# Redesigning a minibinder for zinc carboxypeptidase A 1

How does a small helical protein grip a surface that mixes greasy side chains with charged ones? Burying hydrophobic groups pays, but burying a charge without a partner is costly, and the two can sit side by side. That is the problem posed by this site on zinc carboxypeptidase A 1 from Strongyloidea, for which we start with a 68-residue minibinder.

Target sequence: MLLWLVCTYLSLVTASVDDARLDDNGPFKVFRVVPTTEVQLKKMIAMFETAKGDDADFWHAPSVVNNTVDVMVSPSFTEKFSNFLKEHGYPYQIAIEDLKKNVCSSS

Starting binder: DEFEELYEAALREFPDAEARARLEEMRRKYRKAKSKSRRRRAIWRMYAFRYLLRKDPKYASFLRRFAQ

Predicted complex (target, then binder):
């Protein structure tokens, strides 16, 4: 195997990483989701029960309509989770993008 | 060990009983983790926890209710 093949492959991966920066084992995100109807709440409970803890990690079990649910979502699951929220009409926002920056400066 | 450093720093930053209980749960899960992937997720969960508590006082109040 030629070392140049590794370098060429790395160049292709680098270009791919630029487009999929969130998929490069990058930062996990925190979604703040509000189930506004009983139907939305029940679907979120089903997600809580069926999602693998490695993909979506709920800080609290969803239990009450109109109560904010915070979910930490892996880079590889972000797209699926976002699409699920959009498809079912959840109001949501992504609350955390800069998690690493706050670790060392904490006193 | 990166997780242990984050844990100790979080204990100093958030002395609330509710925050400590959640931190201890996260440490327990980290120590039981069998794979690098689960250990890495535990580290990211620590980052998210500290960030949320610093940014959202509603979150701290919510944690207090569960600690009873």
């Amino acid at each position: 195997m030629l070392l140049w093949l590794v370098c060429t492959y790395l160049s292709l991966v680098t270009a791919s990483v630029d487009d999929a920066r969130l998929d490069d084992n990058g930062p996990f995100k925190v979604f703040r989701v509000v189930p506004t109807t009983e139907v939305q709440l029940k679907k979120m409970i089903a997600m809580f029960e069926t999602a693998k803890g490695d993909d979506a990690d709920f800080w609290h079990a969803p239990s009450v309509v109109n109560n904010t649910v915070d979910v930490m979502v892996s880079p590889s699951f972000t797209e699926k989770f976002s699409n699920f929220l959009k498809e079912h009409g959840y109001p949501y926002q992504i609350a955390i993008e800069d998690l690493k920056k706050n670790v060392c400066s904490s006193s | 060990d990166e997780f242990e450093e984050l844990y100790e720093a979080a204990l100093r930053e958030f002395p609330d009983a509710e925050a400590r209980a959640r931190l201890e749960e996260m440490r327990r899960k980290y120590r039981k983790a069998k794979s690098k992937s689960r250990r890495r997720r535990a580290i990211w969960r620590m980052y998210a926890f500290r960030y949320l508590l610093r940014k959202d006082p509603k979150y701290a109040s919510f944690l207090r209710r569960f600690a009873q």

Nothing here is measured in a laboratory: all structures and binding effects are computed predictions. Each step makes a few replacements in the running best, and they carry forward only if the variant improves on it.

## Glu13Tyr + Tyr59Leu

Binder Glu13 has no steady contact, while binder Tyr59 rests against target Trp59 and Asp70. What happens when one gains a ring and the other loses it?

Prediction: Predicted affinity is lower, and the starting design stays. The variant has no reliable placement on the target. Losing the ring beside target Trp59 may matter, but the two effects cannot be separated.

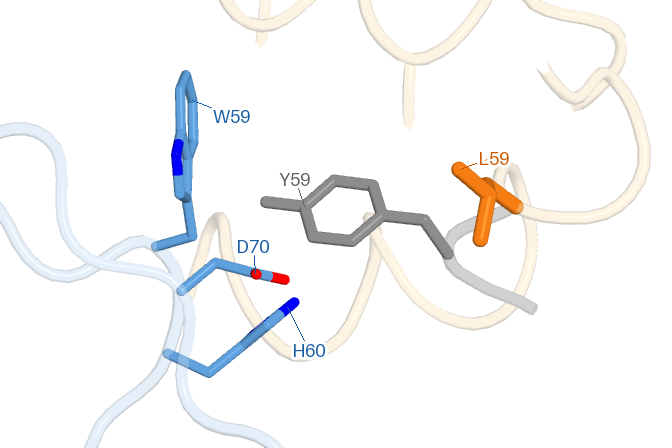
Tyr59Leu on the earlier pose near target Trp59, His60 and Asp70, with the old side chain gray, the new one orange and target residues blue. In every panel, a dashed line is a polar contact in that particular model; the discussion ignores those that don't recur across predictions.

## Arg41Glu + Asp56Ser + Tyr59Met

Binder Arg41 touches target Phe28 and holds target Asp54 by a salt bridge and a backbone hydrogen bond. Binder Asp56 has no lasting partner, and Tyr59 meets target Trp59 and Asp70. How does a charge reversal fare with these two other replacements?

Prediction: The trio is predicted to weaken binding, again leaving the pose uncertain. Glutamate could repel target Asp54, although the Tyr59 ring is also gone.

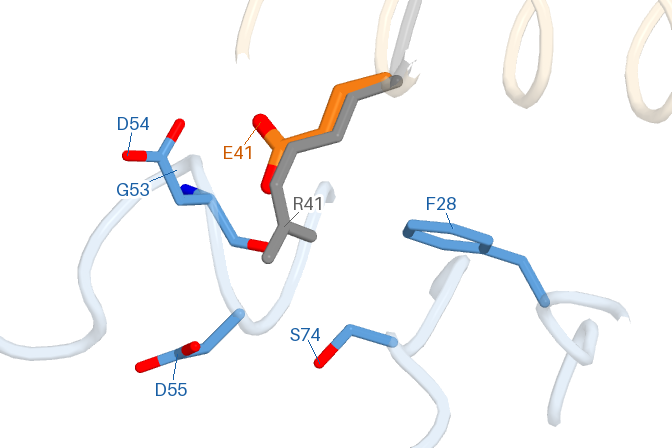
Arg41Glu on the earlier pose, near target Phe28, Gly53 and Asp54.

## Arg45Lys + Phe49Leu

Binder Arg45 pairs with target Asp57 and touches target Trp59 and Met72. Binder Phe49 also leans on that tryptophan. Can smaller relatives do their jobs?

Prediction: Predicted affinity is about the same, so neither is adopted. Lys45 keeps the salt bridge and the methionine contact, while Leu49 only grazes the tryptophan. This suggests that a positive charge suffices at 45 and the ring at 49 is dispensable.

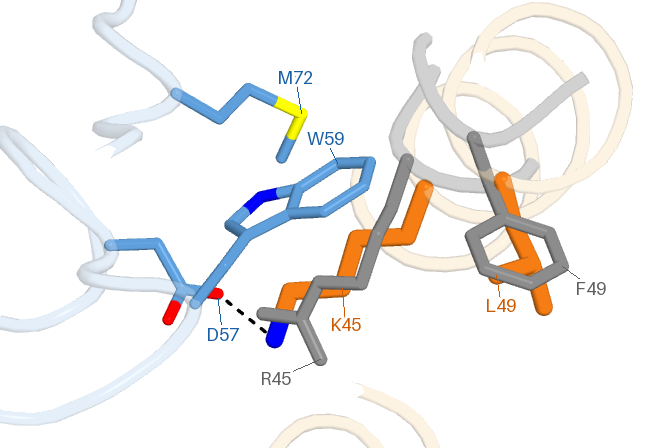
Arg45Lys + Phe49Leu beside target Asp57, Trp59 and Met72.

## Glu13Met + Arg50His

Binder Glu13 sits clear of the target, and Arg50 just brushes target Val103. Does removing their charges matter?

Prediction: The complex is predicted to be about as stable, and the running best stands. Met13 finds no partner and His50 still only brushes the valine. Binder Arg41 loses its salt bridge to target Asp54, amid other small changes, at no evident net cost.

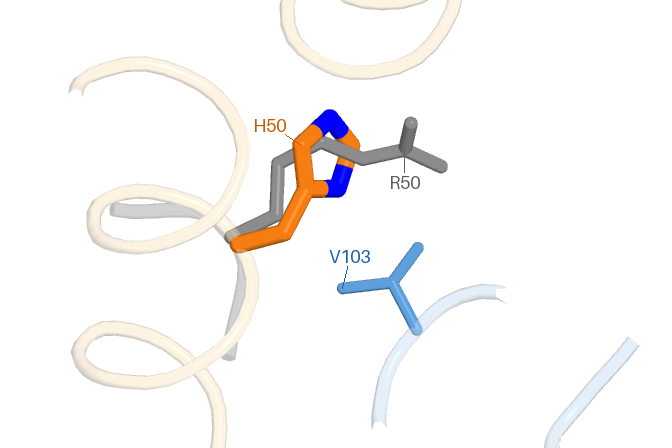
Arg50His by target Val103, with the old binder laid onto the new pose.

## Tyr47Asp + Phe62Thr

Binder Tyr47 covers target Leu99 and Val103, and Phe62 lies against target His60. What if both rings become short polar groups?

Prediction: This is predicted to destabilize the complex, and no dependable pose emerges. Aspartate is probably a poor neighbor for two hydrophobic side chains, though the loss of Phe62 may contribute.

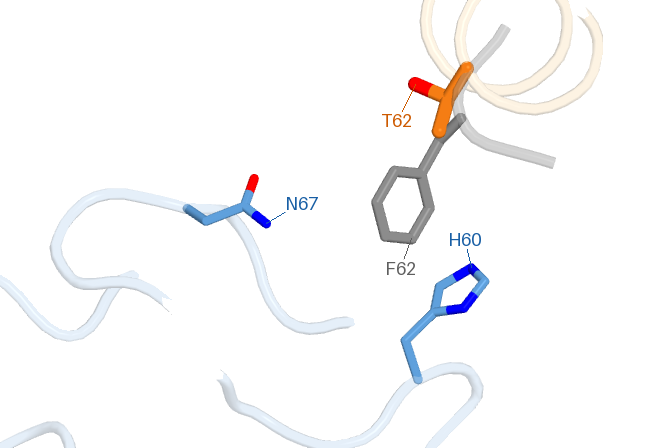
Phe62Thr on the earlier pose, near target His60 and Asn67.

## Leu6Trp + Tyr51Arg

Binder Leu6 makes no steady target contact, whereas Tyr51 nestles against target Ile96 and Leu99. How are extra bulk at 6 and a charge at 51 received?

Prediction: Predicted affinity is lower, with no clear binding geometry. Arginine may be costly to bury against that greasy pair, and tryptophan could also disturb the binder's fold.

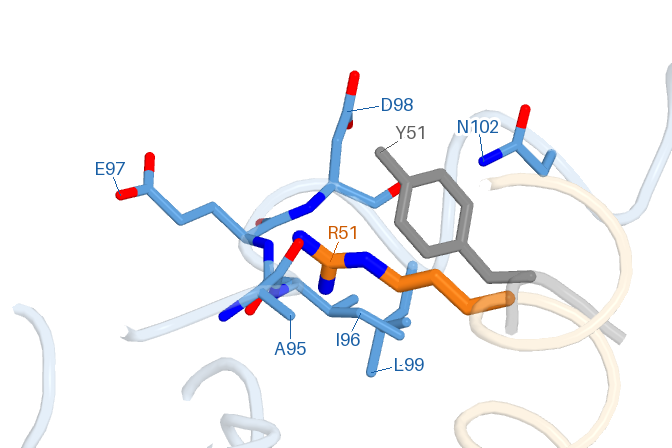
Tyr51Arg on the earlier pose, near target Ile96, Leu99 and Asn102.

## Tyr51Leu + Leu63Asn

Here binder Tyr51, next to target Ile96 and Leu99, becomes aliphatic, while Leu63, which skims target His60, turns polar. What follows?

Prediction: Predicted binding is essentially unchanged, so the starting design remains. The pose shifts, Leu51 meets target Ile96 and Asn102, and Asn63 has no stable contact. Position 51 seems to tolerate another hydrophobic side chain.

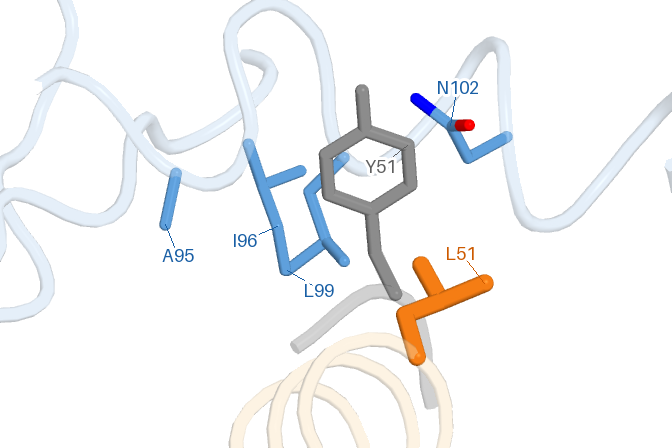
Tyr51Leu among target Ile96, Leu99 and Asn102.

## Trp44Tyr + Arg50Ile

Binder Trp44 spans target Gly26, Pro27, Phe28, Leu99 and Lys100, while Arg50 hardly reaches target Val103. What do a smaller ring and a branched hydrocarbon do here?

Prediction: Predicted affinity is much higher, and this becomes the running best. The binder settles into a different pose, with Tyr44 against target Phe28 and Met72, Ile50 against target Val103, and Tyr51 now reaching target Trp59. Binder Arg41 loses its salt bridge to target Asp54. Better hydrophobic fit is a likely explanation, but neither replacement can claim sole credit.

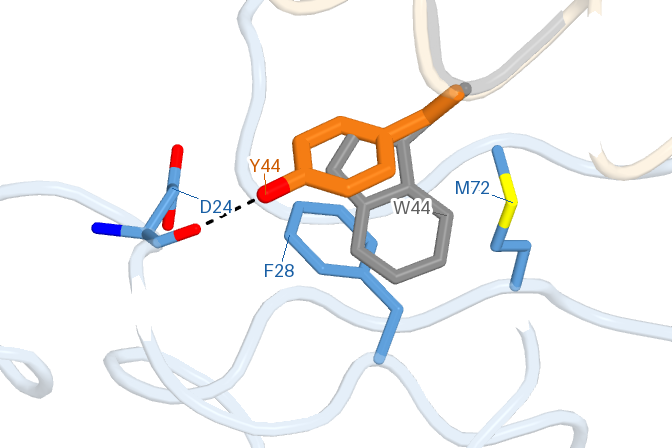
Trp44Tyr near target Asp24, Phe28 and Met72, with the old binder laid onto the new pose.

## Glu5Phe + Arg40Ala

In the new pose, binder Glu5 lightly touches target Val6, and Arg40 skirts target Asp24 and Asn25. Can these edge positions go nonpolar?

Prediction: The pair is predicted to weaken binding and is dropped. Neither new residue holds a contact, although binder Arg41 regains its salt bridge to target Asp54. Such small contact changes do not readily explain the decline.

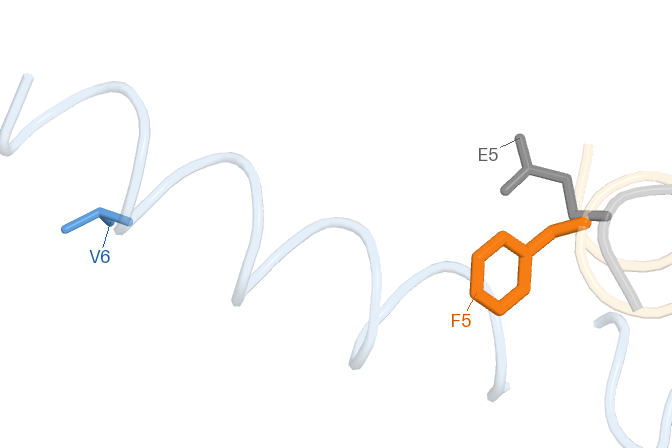
Glu5Phe near target Val6.

## Arg12His + Tyr44Leu + Tyr47Gln

Binder Arg12 touches target Leu2, Tyr44 meets target Phe28 and Met72, and Tyr47 lies across target Leu99, Lys100 and Val103. What comes of replacing all three?

Prediction: Predicted affinity is lower. In a shifted pose, His12 loses contact, Leu44 trades target Met72 for Leu99, and Gln47 keeps only target Val103. Binder Ile50 and Tyr51 lose contacts too, so the two rings may help seat the whole helix.

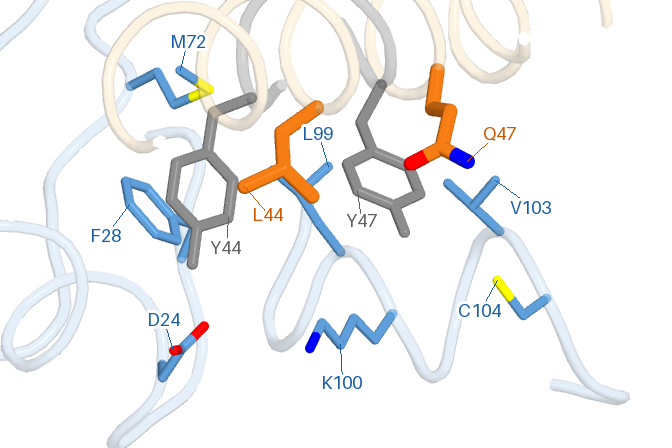
Tyr44Leu + Tyr47Gln near target Phe28, Met72, Leu99 and Val103.

## Glu5Arg + Leu52Phe

Binder Glu5 grazes target Val6, and Leu52 sits against target Trp59. How do a reversed charge and a larger hydrophobe compare?

Prediction: They are predicted to destabilize the complex. Arg5 has no steady partner. Phe52 still meets the tryptophan, but binder Tyr51 loses both target Trp59 and Leu99, perhaps because the added ring crowds it.

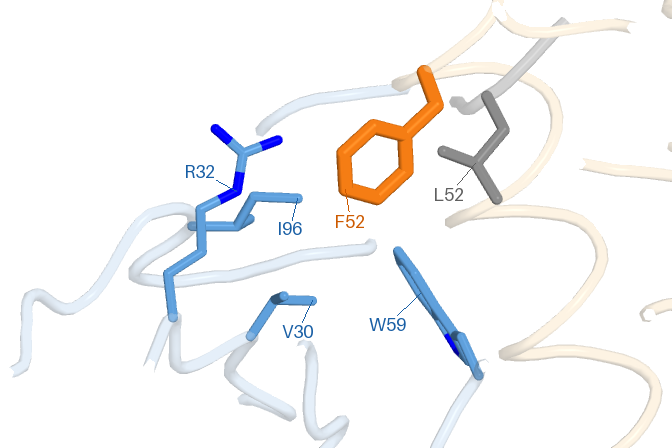
Leu52Phe near target Val30, Trp59 and Ile96.

## Arg40Gln + Tyr47Ile

Binder Arg40 lies at the fringe of target Asp24 and Asn25, and Tyr47 covers target Leu99, Lys100 and Val103. Can glutamine and isoleucine stand in?

Prediction: Predicted affinity is lower, even though Ile47 keeps all three neighbors. Gln40 makes no lasting contact, and binder Lys55 comes close to the like charge of target Arg32. That repulsion, or the missing ring or arginine, could be responsible.

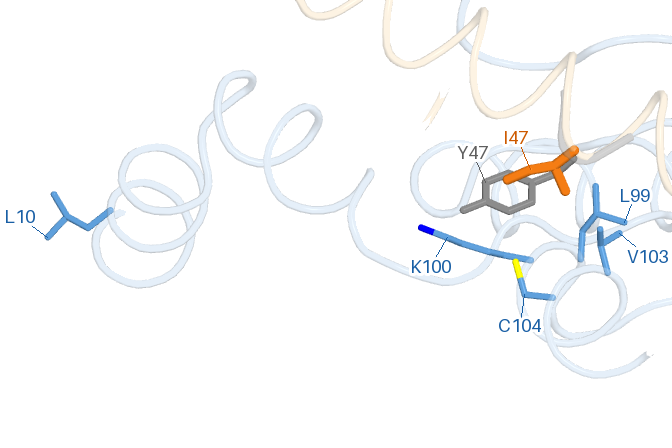
Tyr47Ile beside target Leu99, Lys100 and Val103.

## Glu2Arg + Leu52Met

Binder Glu2 touches target Leu10 and forms a salt bridge with target Lys100, while Leu52 contacts target Trp59. What if the first turns positive and the second more flexible?

Prediction: The change is predicted to weaken binding. Arg2 loses both contacts, plausibly repelled by the lysine. Met52 stays on the tryptophan, but the pose moves and binder Ile50 and Tyr51 give up hydrophobic contacts.

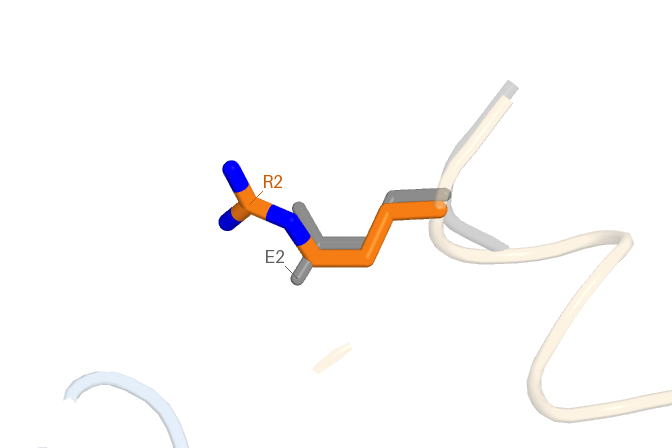
Glu2Arg with the old binder laid onto the new pose and no target residue near enough to draw.

## Glu2Asp + Arg40Lys

These replacements preserve charge at binder Glu2, the partner of target Lys100 and Leu10, and at Arg40, beside target Asp24 and Asn25. Does side-chain shape matter?

Prediction: Predicted affinity is lower. Asp2 keeps target Leu10 but loses the salt bridge, probably because it is a carbon shorter. A hydrogen bond from Lys40 to the backbone of target Asp24 does not appear to compensate.

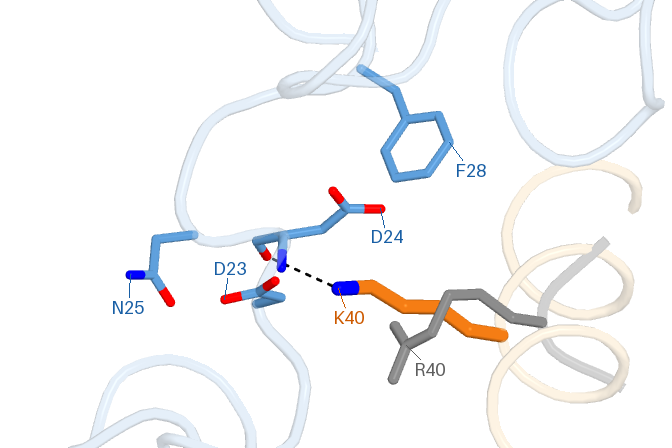
Arg40Lys near target Asp24, Asn25 and Phe28.

## Tyr44Glu + Leu52Ala + Arg65Ser

Binder Tyr44 contacts target Phe28 and Met72, Leu52 contacts target Trp59, and Arg65 hydrogen-bonds to the backbone of target Phe58. What happens when all three shrink?

Prediction: This is predicted to destabilize the complex severely, and the running best holds. Glu44 keeps only the phenylalanine, Ala52 scarcely reaches the tryptophan, and Ser65 loses contact. Binder Tyr51 also parts from target Leu99 and Asn102. Thinning two hydrophobic contacts while putting a charge into one is the likely cost.

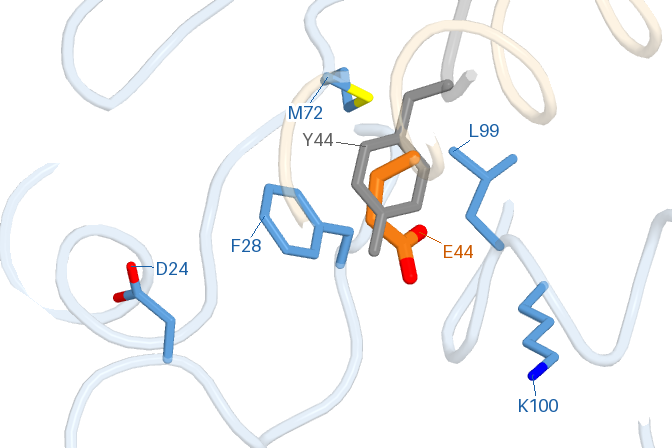
Tyr44Glu near target Phe28, Met72 and Leu99.

## Glu24Arg + Leu53Val + Arg65His

Binder Glu24 and Leu53 have no steady target contacts, and Arg65 bonds to the backbone of target Phe58. What is the effect of changing them together?

Prediction: The combination is predicted to strengthen binding and becomes the running best. Arg24 and Val53 remain off the interface, and His65 only brushes target Phe58 and Trp59. The contacts do not explain the gain, which might arise within the binder.

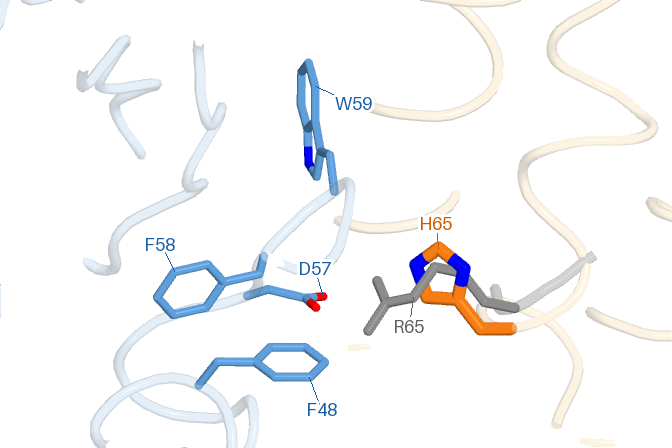
Arg65His near target Asp57, Phe58 and Trp59.

## Ser37Thr + Arg41Leu

Binder Ser37 hydrogen-bonds to target Asp54. Binder Arg41 now bonds to the backbone of target Lys52 and touches target Gly53. How do less polar residues suit this loop?

Prediction: Predicted affinity is higher, and both replacements are kept. Thr37 rests against target Asp54, and Leu41 against target Gly53 and Asp57. Binder Arg38 takes over the polar work, bonding to the target's Lys52 backbone and pairing with its Asp54, while His65 gains a hydrogen bond to the target's Phe58 backbone. Closer packing may therefore come without sacrificing the loop's polar partners.

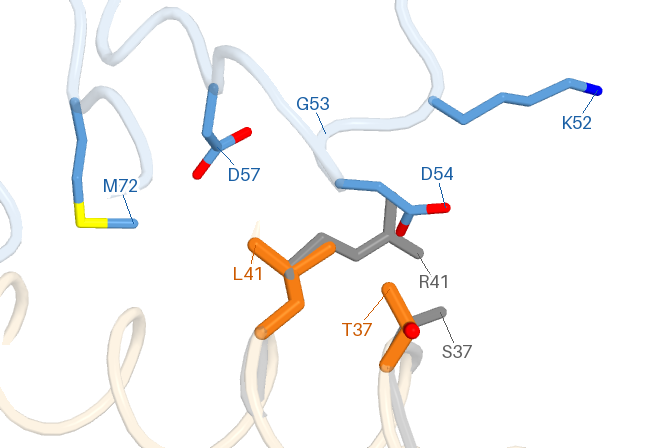
Ser37Thr + Arg41Leu near target Lys52, Gly53, Asp54 and Asp57, with the old binder laid onto the new pose.

## The resulting design

The best design carries Glu24Arg + Ser37Thr + Arg41Leu + Trp44Tyr + Arg50Ile + Leu53Val + Arg65His. Its predicted affinity is much higher than the starting binder's, and its interface is modelled with confidence.

Final binder: DEFEELYEAALREFPDAEARARLREMRRKYRKAKSKTRRRLAIYRMYAFIYLVRKDPKYASFLRHFAQ

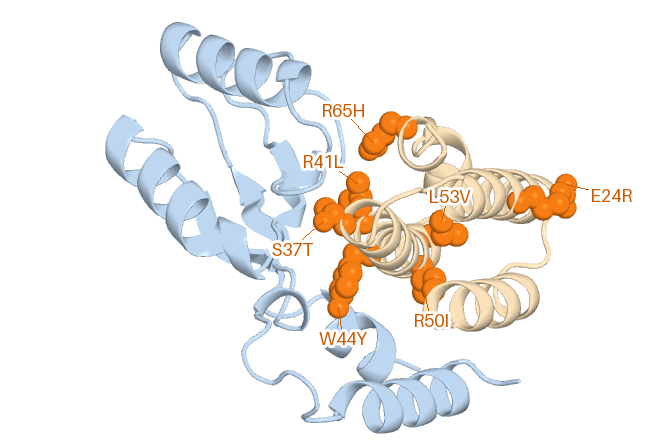
The final complex, with the target pale blue, the binder pale orange and the changed side chains as orange spheres.

## What this target wants

The predictions favor a hydrophobic face on the binder's third helix. Tyr44 meets target Phe28 and Met72, Tyr47 and Ile50 share target Val103, Tyr51 reaches target Trp59, Ile96 and Leu99, and Leu52 rests on that same tryptophan. Tyrosine fares best at 44 and 47, and leucine at 52, while 51 accepts leucine in the starting design.

Around that face, the predictions favor charges that reach a partner: binder Glu2 for target Lys100, Arg38 for target Asp54, and a positive residue at 45 for target Asp57. Binder position 41 can be leucine, with Arg38 serving the nearby loop, and every variant lacking binder Arg40 fares worse.

They argue against acids at binder positions 41, 44 and 47, arginine at 51, and shortening or reversing the charge at 2. Because every step combines replacements, these preferences are inferences rather than isolated effects.